# Antibody Fv variants against a bacterial polymerase nucleotidyl transferase domain-containing protein

Target, a bacterial polymerase nucleotidyl transferase domain-containing protein: MIVKLNIDKNKLDKFCKENNIKKLSFFGSILTDKFTDASDIDILVEFKKDHKPGFLGMAKMERELSEFLNIKIDLKTIEELSQHIRESIVQEAEVKYG

Starting Fv, numbered sequentially along each chain: VH: EVQLVESGGGLVQPGGSLRLSCAASGFTINGRFMHWVRQAPGKGLEWVASINLIGDKTYYADSVKGRFTISADTSKNTAYLQMNSLRAEDTAVYYCARFQRTANGYSAYWGQGTLVTVSS VL: DIQMTQSPSSLSASVGDRVTITCRASQSIGVEVAWYQQKPGKAPKLLIYSATILQSGVPSRFSGSRSGTDFTLTISSLQPEDFATYYCQQIGSPPRTFGQGTKVEIK

The two are predicted to dock like this:
């Protein structure tokens, strides 16, 4: 399923550059018929080498991205994904930056 | 300020048709869900239809399936409910609504409603 | 389809009373329930979402709880402005079904 969420590309690009993001993708229910307006949007983020933020930095980015998109965001890194589903998620994710 | 304004209600005979409009301001409906909920006089709330503009999906209550069509025109920031083969039991105030999980909670916006009366 | 069975259909209560309204889902829906208050001639107002989370600006006398597929709205000390009709709604995947409503009337 192609995600048609209207995203200001310039603002997204600026956000990613300012936060040292190498790649940003949608995954999870937003790619499926299960997605509803009560759902969070699952976002997979990869950081430039040696630029991964700590827990508070991740939480701040999650809040900022949620406000920017005006939807609840669940921001995750590849390492946070279960090893059983990691390869499938990365393969099926819809890239929005990078 | 988020605002939803319904229009297009009125009196119609059984078997007739009406198209309701829900004009949105303060947010863009593109990439959002929009809903229609109705309430018969003196009765409870009944969910009627939803449109997921992210995935171009529509959903209907069994009571209206095959007779009603939800749609949207994102260039006019407006959702619609086309109601065909109307019956007396479709008499109700029709609300459009936007519900959205946000970072700060759950936004729930309702219009003021438009009355549809199906009567001979 | 998911059905939401709400009870009671009406109740009479005095200012200061504890009021409890229940809603049962016909299948497991997790915490995907909202509660609304509606006064005559007005659109519904959101009180509780995700079964237990109080919407901003809603008085703390309102609370929600869940036990399996049973959901409860509680008003700990009824105030004059709380006389209204209350609805639960399944807020996950469609159908976005409402309960039948509970009218809270002054005794």
């Amino acid at each position: 399923m192609i995600v048609k969420l209207n995203i200001d590309k310039n603002k997204l690009d600026k956000f990613c550059k300012e936060n040292n993001i190498k790649k940003l993708s949608f995954f999870g229910s937003i790619l499926t018929d299960k997605f509803t307006d009560a759902s969070d949007i699952d976002i997979l983020v990869e950081f430039k080498k040696d630029h991964k933020p700590g827990f508070l930095g991740m939480a701040k980015m999650e809040r900022e991205l949620s406000e920017f998109l005006n939807i609840k965001i669940d921001l995750k890194t590849i390492e946070e994904l279960s090893q059983h589903i990691r390869e499938s998620i990365v393969q099926e994710a819809e890239v929005k930056y990078g | 300020e988020v605002q939803l304004v319904e229009s297009g209600g009125g009196l119609v005979q059984p078997g007739g048709s009406l198209r309701l409009s829900c004009a949105a301001s303060g947010f863009t409906i593109n990439g959002r869900f929009m809903h229609w909920v109705r309430q018969a006089p003196g009765k409870g709330l009944e969910w009627v239809a939803s449109i997921n503009l992210i995935g171009d999906k529509t959903y209907y209550a069994d009571s209206v399936k095959g007779r009603f069509t939800i749609s949207a025109d994102t260039s006019k920031n407006t959702a619609y409910l086309q109601m065909n083969s109307l019956r007396a039991e479709d008499t109700a105030v029709y609300y459009c609504a936007r519900f959205q999980r946000t970072a700060n909670g759950y936004s729930a916006y309702w219009g003021q409603g438009t009355l549809v009366t199906v009567s001979s | 389809d998911i059905q939401m069975t709400q009870s009671p259909s009406s109740l009479s209560a005095s200012v200061g009373d504890r009021v409890t309204i229940t809603c049962r889902a016909s299948q497991s829906i997790g915490v995907e329930v909202a509660w609304y208050q509606q006064k005559p001639g007005k659109a519904p107002k959101l009180l509780i979402y995700s079964a237990t989370i109080l919407q901003s600006g809603v008085p703390s006398r309102f609370s929600g709880s869940r036990s399996g597929t049973d959901f409860t709205l509680t008003i700990s000390s009824l105030q004059p402005e709380d006389f209204a009709t209350y609805y639960c709604q399944q807020i996950g995947s469609p159908p976005r079904t409402f309960g039948q409503g509970t009218k809270v009337e002054i005794k």

All structures and binding outcomes below were computed, and none was measured experimentally.

## Variant 1

Heavy-chain I54A and Y59V with light-chain S93M made binding less likely, by the model. No reliable pose emerged. In CDR-H2, I54 had paired its backbone with target K4 and packed against target L5, I30 and F35, whereas the other edited residues were peripheral. Alanine may have been too small for that hydrophobic patch.

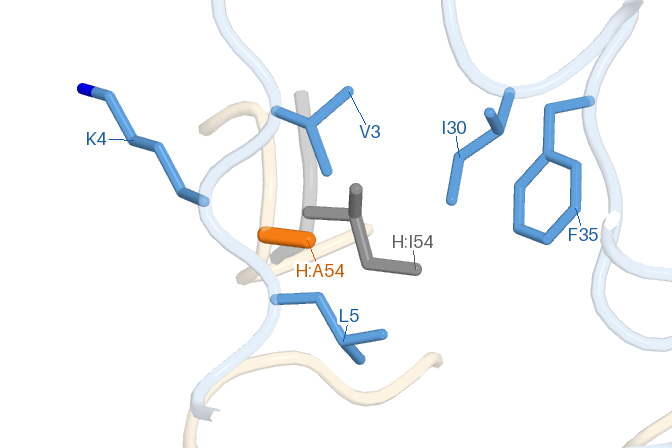
Heavy-chain I54A, overlaid on the earlier pose near target K4, L5, I30 and F35, with the old side chain gray, the new orange and target residues blue. These views use one predicted model apiece and draw its polar contacts as dashes; the description keeps to bonds found in a majority of the models.

## Variant 2

With heavy-chain L53F and I54V, the model rated binding less likely than for the starting design, still the running best. The complex could not be placed with confidence. L53 had only grazed target K4, and valine shortened the hydrophobic side chain next door, but the edits' effects could not be separated.

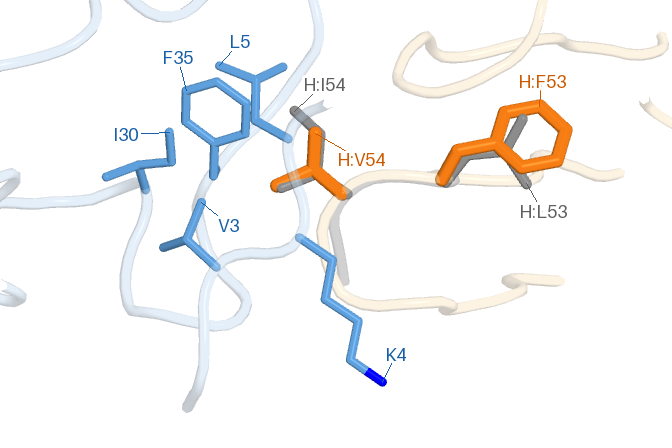
Heavy-chain L53F and I54V near target K4, L5, I30 and F35.

## Variant 3

Heavy-chain G55R raised the modelled likelihood of binding and became the running best. Glycine had merely brushed target M1. Arginine packed against target L31 and T32, hydrogen-bonded to their backbones and formed a salt bridge with target D33. Its long, positive side chain apparently suited this combination of backbone carbonyls and a carboxylate.

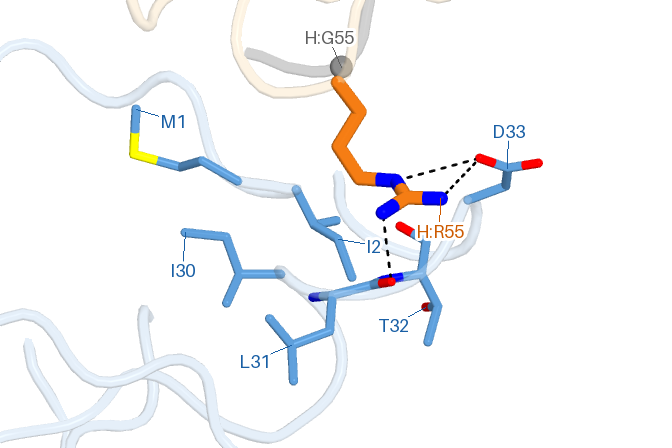
Heavy-chain G55R near target I30, L31, T32 and D33.

## Variant 4

Heavy-chain I54V and A103P with light-chain R96K were more likely to bind, by the model, and were all carried forward. In CDR-H3, proline turned glancing contacts into packing against target S66, N70 and I71, a plausible source of the gain. V54 lost target V3 and L5 but retained K4, I30 and F35. K96 preserved the salt bridge to target D37.

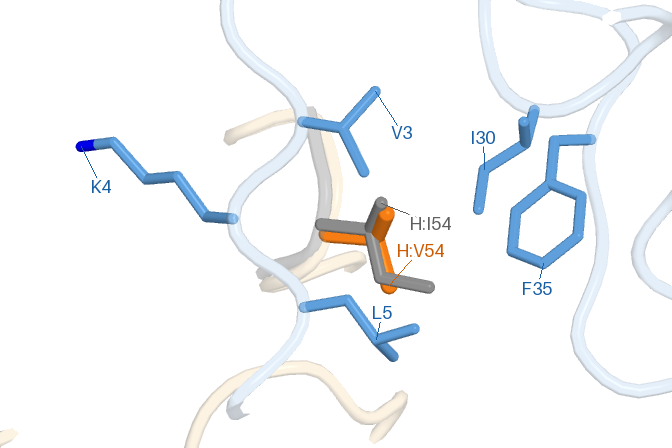
Heavy-chain I54V near target V3, K4, L5, I30 and F35.

## Variant 5

Heavy-chain F33Y left the Fv less likely to bind than the running best, according to the model. The CDR-H1 phenylalanine had packed against target F35, T36 and D37. Tyrosine kept the T36 and D37 contacts but traded packing on F35 for a backbone hydrogen bond, which apparently did not compensate.

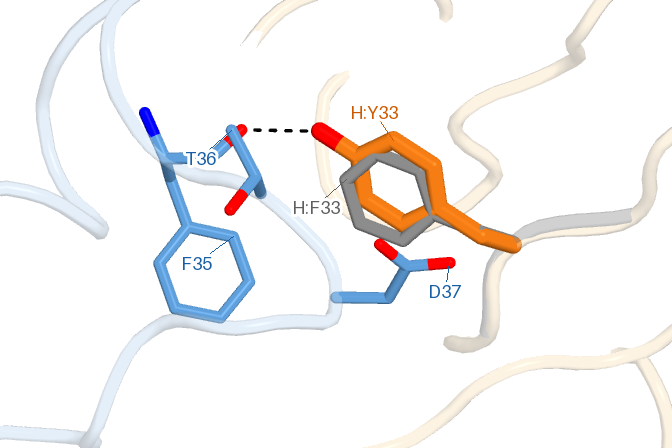
Heavy-chain F33Y near target F35, T36 and D37.

## Variant 6

The model judged heavy-chain V54I and F99L with light-chain S93N less likely to bind. Isoleucine regained target L5, while heavy-chain N30 lost its packing on target N6. L99 and N93, like the residues they replaced, only skirted the target's D33–D37 loop. These small shifts did not single out a cause.

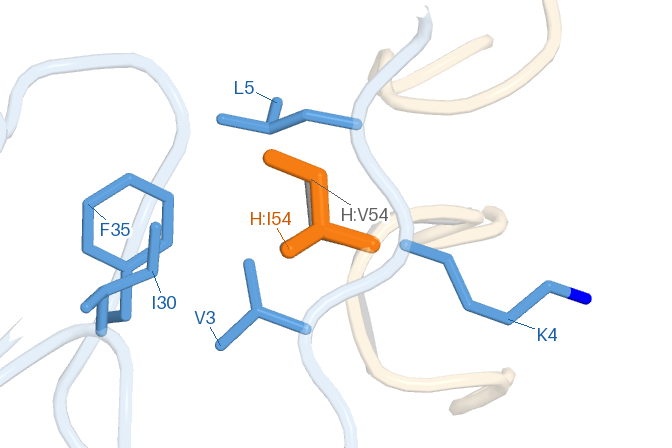
Heavy-chain V54I near target K4, L5, I30 and F35.

## Variant 7

Heavy-chain F99H lowered the predicted likelihood of binding. Both rings made only marginal contact with target D37, so the contacts did not explain the result. Since leucine here had also accompanied a decline, phenylalanine may have supported the base of CDR-H3.

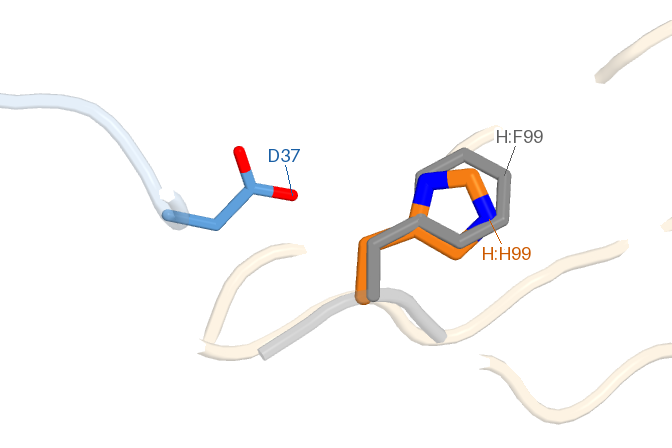
Heavy-chain F99H near target D37.

## Variant 8

Heavy-chain R32F and P103S made binding far less likely, by the model. R32 had hydrogen-bonded to the backbone of target L69 and packed on target I71, whereas phenylalanine, lacking a side-chain donor, only grazed target N70. Serine gave up proline's packing on target S66, N70 and I71. Both edits thus stripped contacts from the same region.

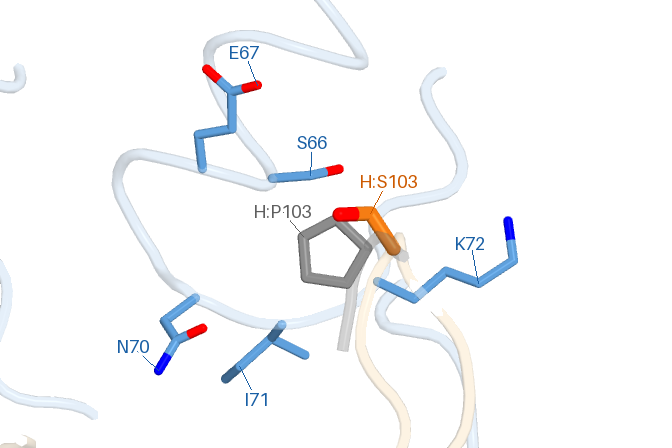
Heavy-chain P103S near target S66, N70, I71 and K72.

## Variant 9

With heavy-chain G31N and R55I, binding was predicted to be far less likely. N31 packed on target L5 and N6 and hydrogen-bonded to the N6 backbone. Heavy-chain V54 also gained target L5, although heavy-chain N30 lost N6. Isoleucine packed on target D33 but could supply neither arginine's salt bridge nor its hydrogen bonds, probably the larger cost.

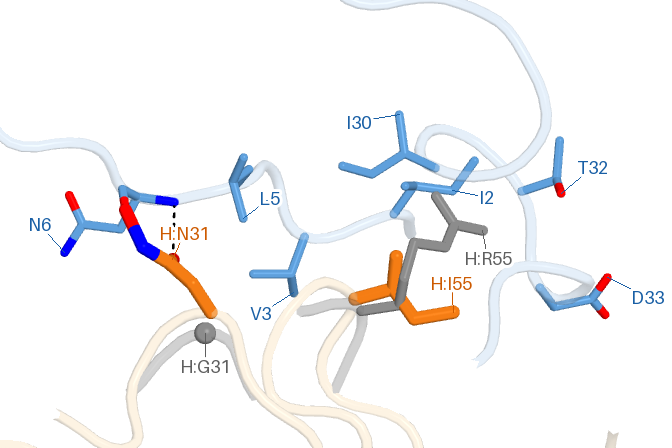
Heavy-chain G31N and R55I near target L5, N6, T32 and D33.

## Variant 10

Heavy-chain R55I and T102Q were less likely to bind than the running best, by the model. Glutamine hydrogen-bonded to target N70, which threonine had scarcely reached. Isoleucine packed on target M1 and D33 but again forfeited the polar contacts with target L31, T32 and D33, suggesting that packing alone was insufficient here.

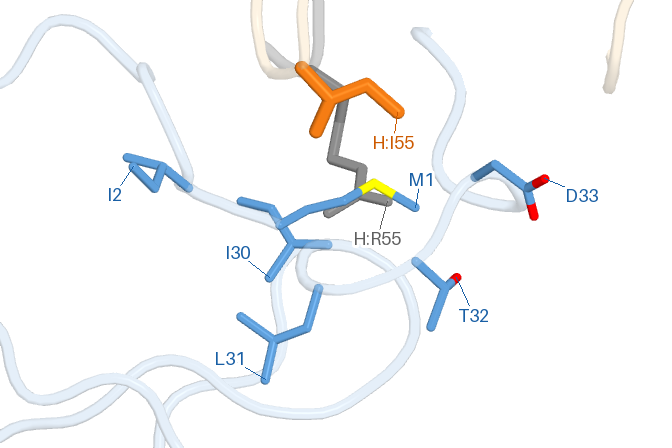
Heavy-chain R55I near target M1, L31, T32 and D33.

## Variant 11

The model found heavy-chain N104G with light-chain P95H and K96R more likely to bind, making this the running best. Positions 104 and 95 had no persistent target contact before or after, and R96 maintained the salt bridge to target D37. Elsewhere, heavy-chain R55 gained a hydrogen bond to the target I30 backbone, while light-chain I91 and P94 packed on target A38 and T36, respectively. The loops may have settled differently, though no edit was isolated.

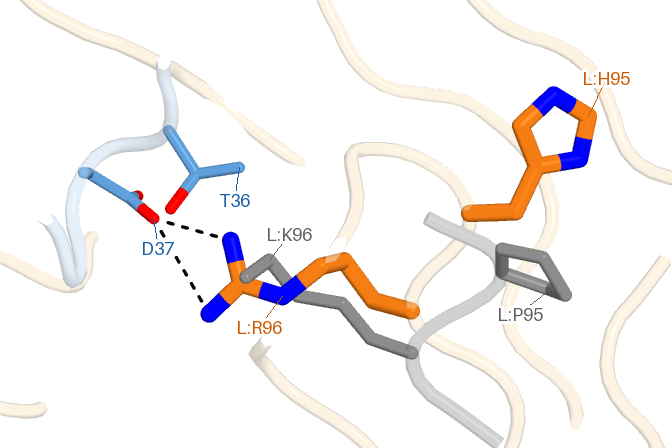
Light-chain P95H and K96R near target T36 and D37.

## Variant 12

Heavy-chain N30Y and V54Q left binding far less likely in the model. No credible pose was obtained. N30 had packed on target N6, and V54 on target I30 and F35. Polar glutamine may have suited that hydrophobic patch poorly, and tyrosine may have crowded N6.

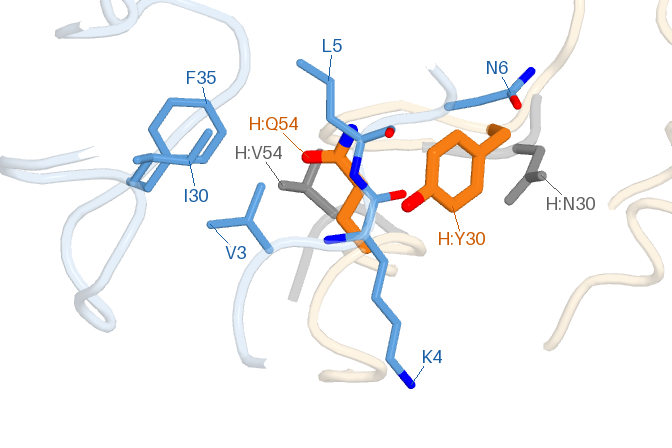
Heavy-chain N30Y and V54Q, overlaid on the earlier pose near target N6, I30 and F35.

## Variant 13

For heavy-chain T28Y, F33L and R55H, the predicted likelihood of binding fell sharply. The pose was too uncertain to assign contacts. T28 had only brushed target N6, so the likelier costs were losing the aromatic ring against target F35–D37 and replacing the arginine that engaged target I30–D33 with a shorter, mostly neutral histidine.

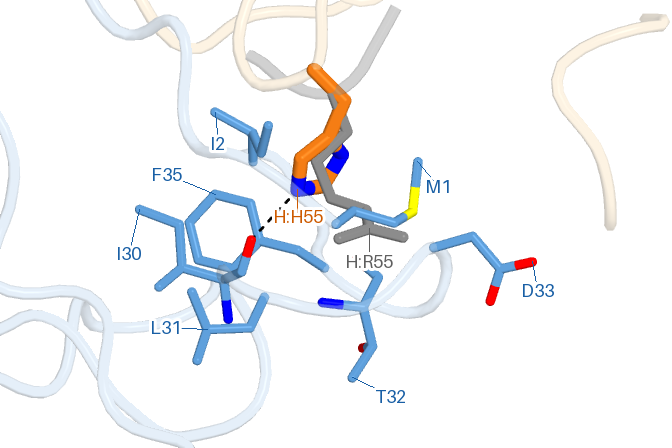
Heavy-chain R55H near target I30, L31, T32 and D33.

## Variant 14

Heavy-chain P103T with light-chain P94A was far less likely to bind, by the model. P103 had packed on target S66, E67, N70 and I71, but threonine only skimmed S66 and K72. Alanine loosened the contact with target T36. Heavy-chain R101 no longer lay close to the like-charged target K72, yet any relief seemed outweighed by losing the prolines' packing and rigidity.

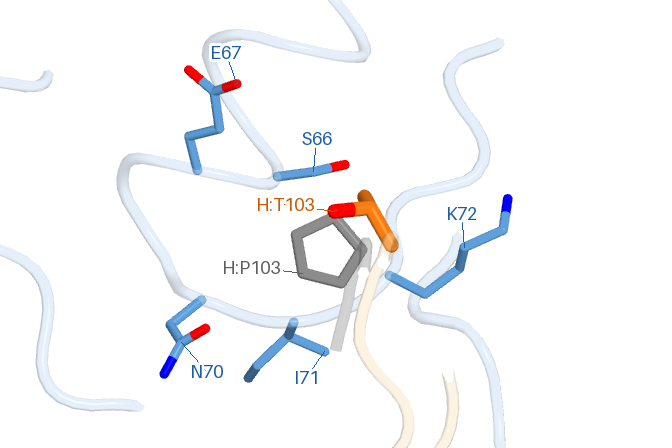
Heavy-chain P103T near target S66, E67, N70 and I71.

## Variant 15

Heavy-chain L53T alone made binding far less likely, according to the model. Either residue made only slight contact with target K4, but heavy-chain R55 lost its hydrogen bond to the target I30 backbone. Together with the decline that accompanied L53F, this suggested that leucine helped shape CDR-H2.

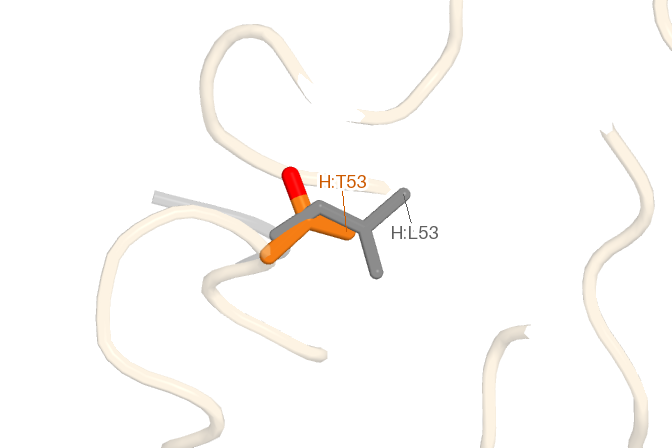
Heavy-chain L53T, with no target residue close enough to be drawn.

## Variant 16

The model rated heavy-chain H35Y and R55N with light-chain R96N far less likely to bind. It found no dependable pose. H35 had hydrogen-bonded to target D37, while R55 and R96 had formed salt bridges with target D33 and D37, respectively. Neutral asparagines could not pair with those charges, and tyrosine may have been too bulky beside D37.

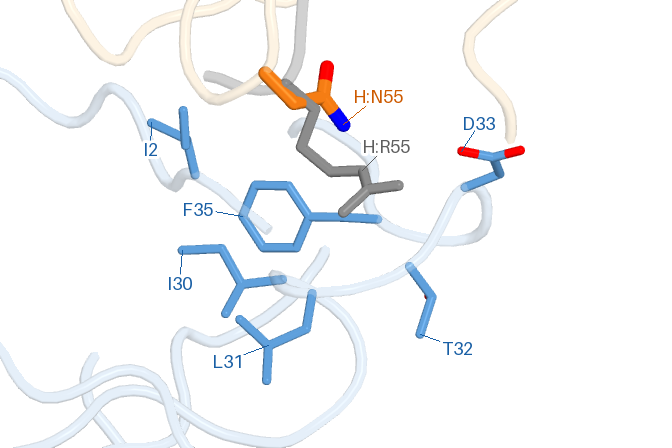
Heavy-chain R55N near target I30, L31, T32 and D33.

## Variant 17

Light-chain G30D and I91A increased the modelled likelihood of binding and were kept. Neither glycine nor aspartate engaged the target consistently. In CDR-L3, position 91 exchanged packing on target A38 for a hydrogen bond from its backbone to target T36. Heavy-chain R32 gained a hydrogen bond to the target L5 backbone, and heavy-chain V54 packed on L5. The smaller alanine may have permitted a closer fit, although it was not tested alone.

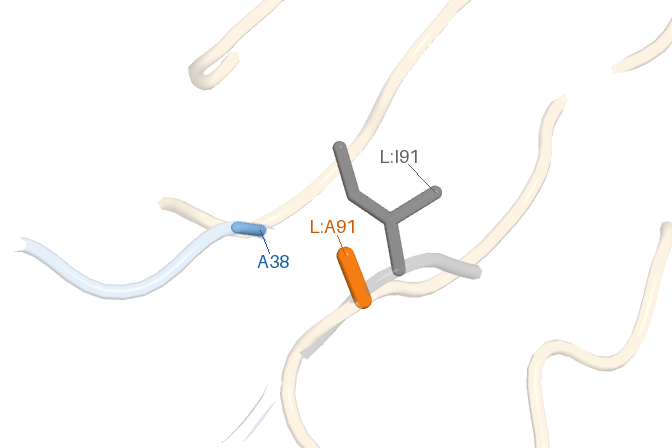
Light-chain I91A near target A38.

## Final design and what the predictions favor

Variant 17 was the overall best, with a confidently predicted interface, and was far more likely to bind than the starting design, by the model. It carried heavy-chain I54V, G55R, A103P and N104G, and light-chain G30D, I91A and P95H.

Final sequences: VH: EVQLVESGGGLVQPGGSLRLSCAASGFTINGRFMHWVRQAPGKGLEWVASINLVRDKTYYADSVKGRFTISADTSKNTAYLQMNSLRAEDTAVYYCARFQRTPGGYSAYWGQGTLVTVSS VL: DIQMTQSPSSLSASVGDRVTITCRASQSIDVEVAWYQQKPGKAPKLLIYSATILQSGVPSRFSGSRSGTDFTLTISSLQPEDFATYYCQQAGSPHRTFGQGTKVEIK

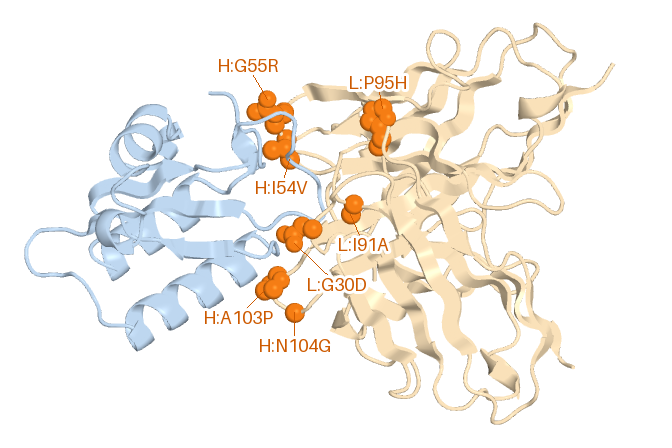
The final complex, with the target pale blue, the binder pale orange and side chains that differ from the start as orange spheres.

The predictions favored polar partners for the target's aspartates. Heavy-chain R55, the only edit to help in isolation, paired with target D33 and the I30–T32 backbone. Target D37 was met by heavy-chain H35 and a positive residue at light-chain 96, either arginine or lysine.

Packing favored valine or isoleucine at heavy-chain 54 against target I30 and F35, phenylalanine at heavy-chain 33 against target F35–D37, and proline at heavy-chain 103 against target S66, E67, N70 and I71. Light-chain P94 rested on target T36. Hydrogen bonds to the target backbone further anchored the Fv, from heavy-chain R32 to L5 and L69, V54 to K4, and R101 to D37 and K72.

Single edits argued against tyrosine at heavy-chain 33 and against replacing heavy-chain L53 or F99, despite how little those two contacted the target. Combined edits argued, less directly, against alanine or glutamine at heavy-chain 54, serine or threonine at heavy-chain 103, and removing any arginine that engaged the target's carboxylates or backbone without preserving its polar contacts.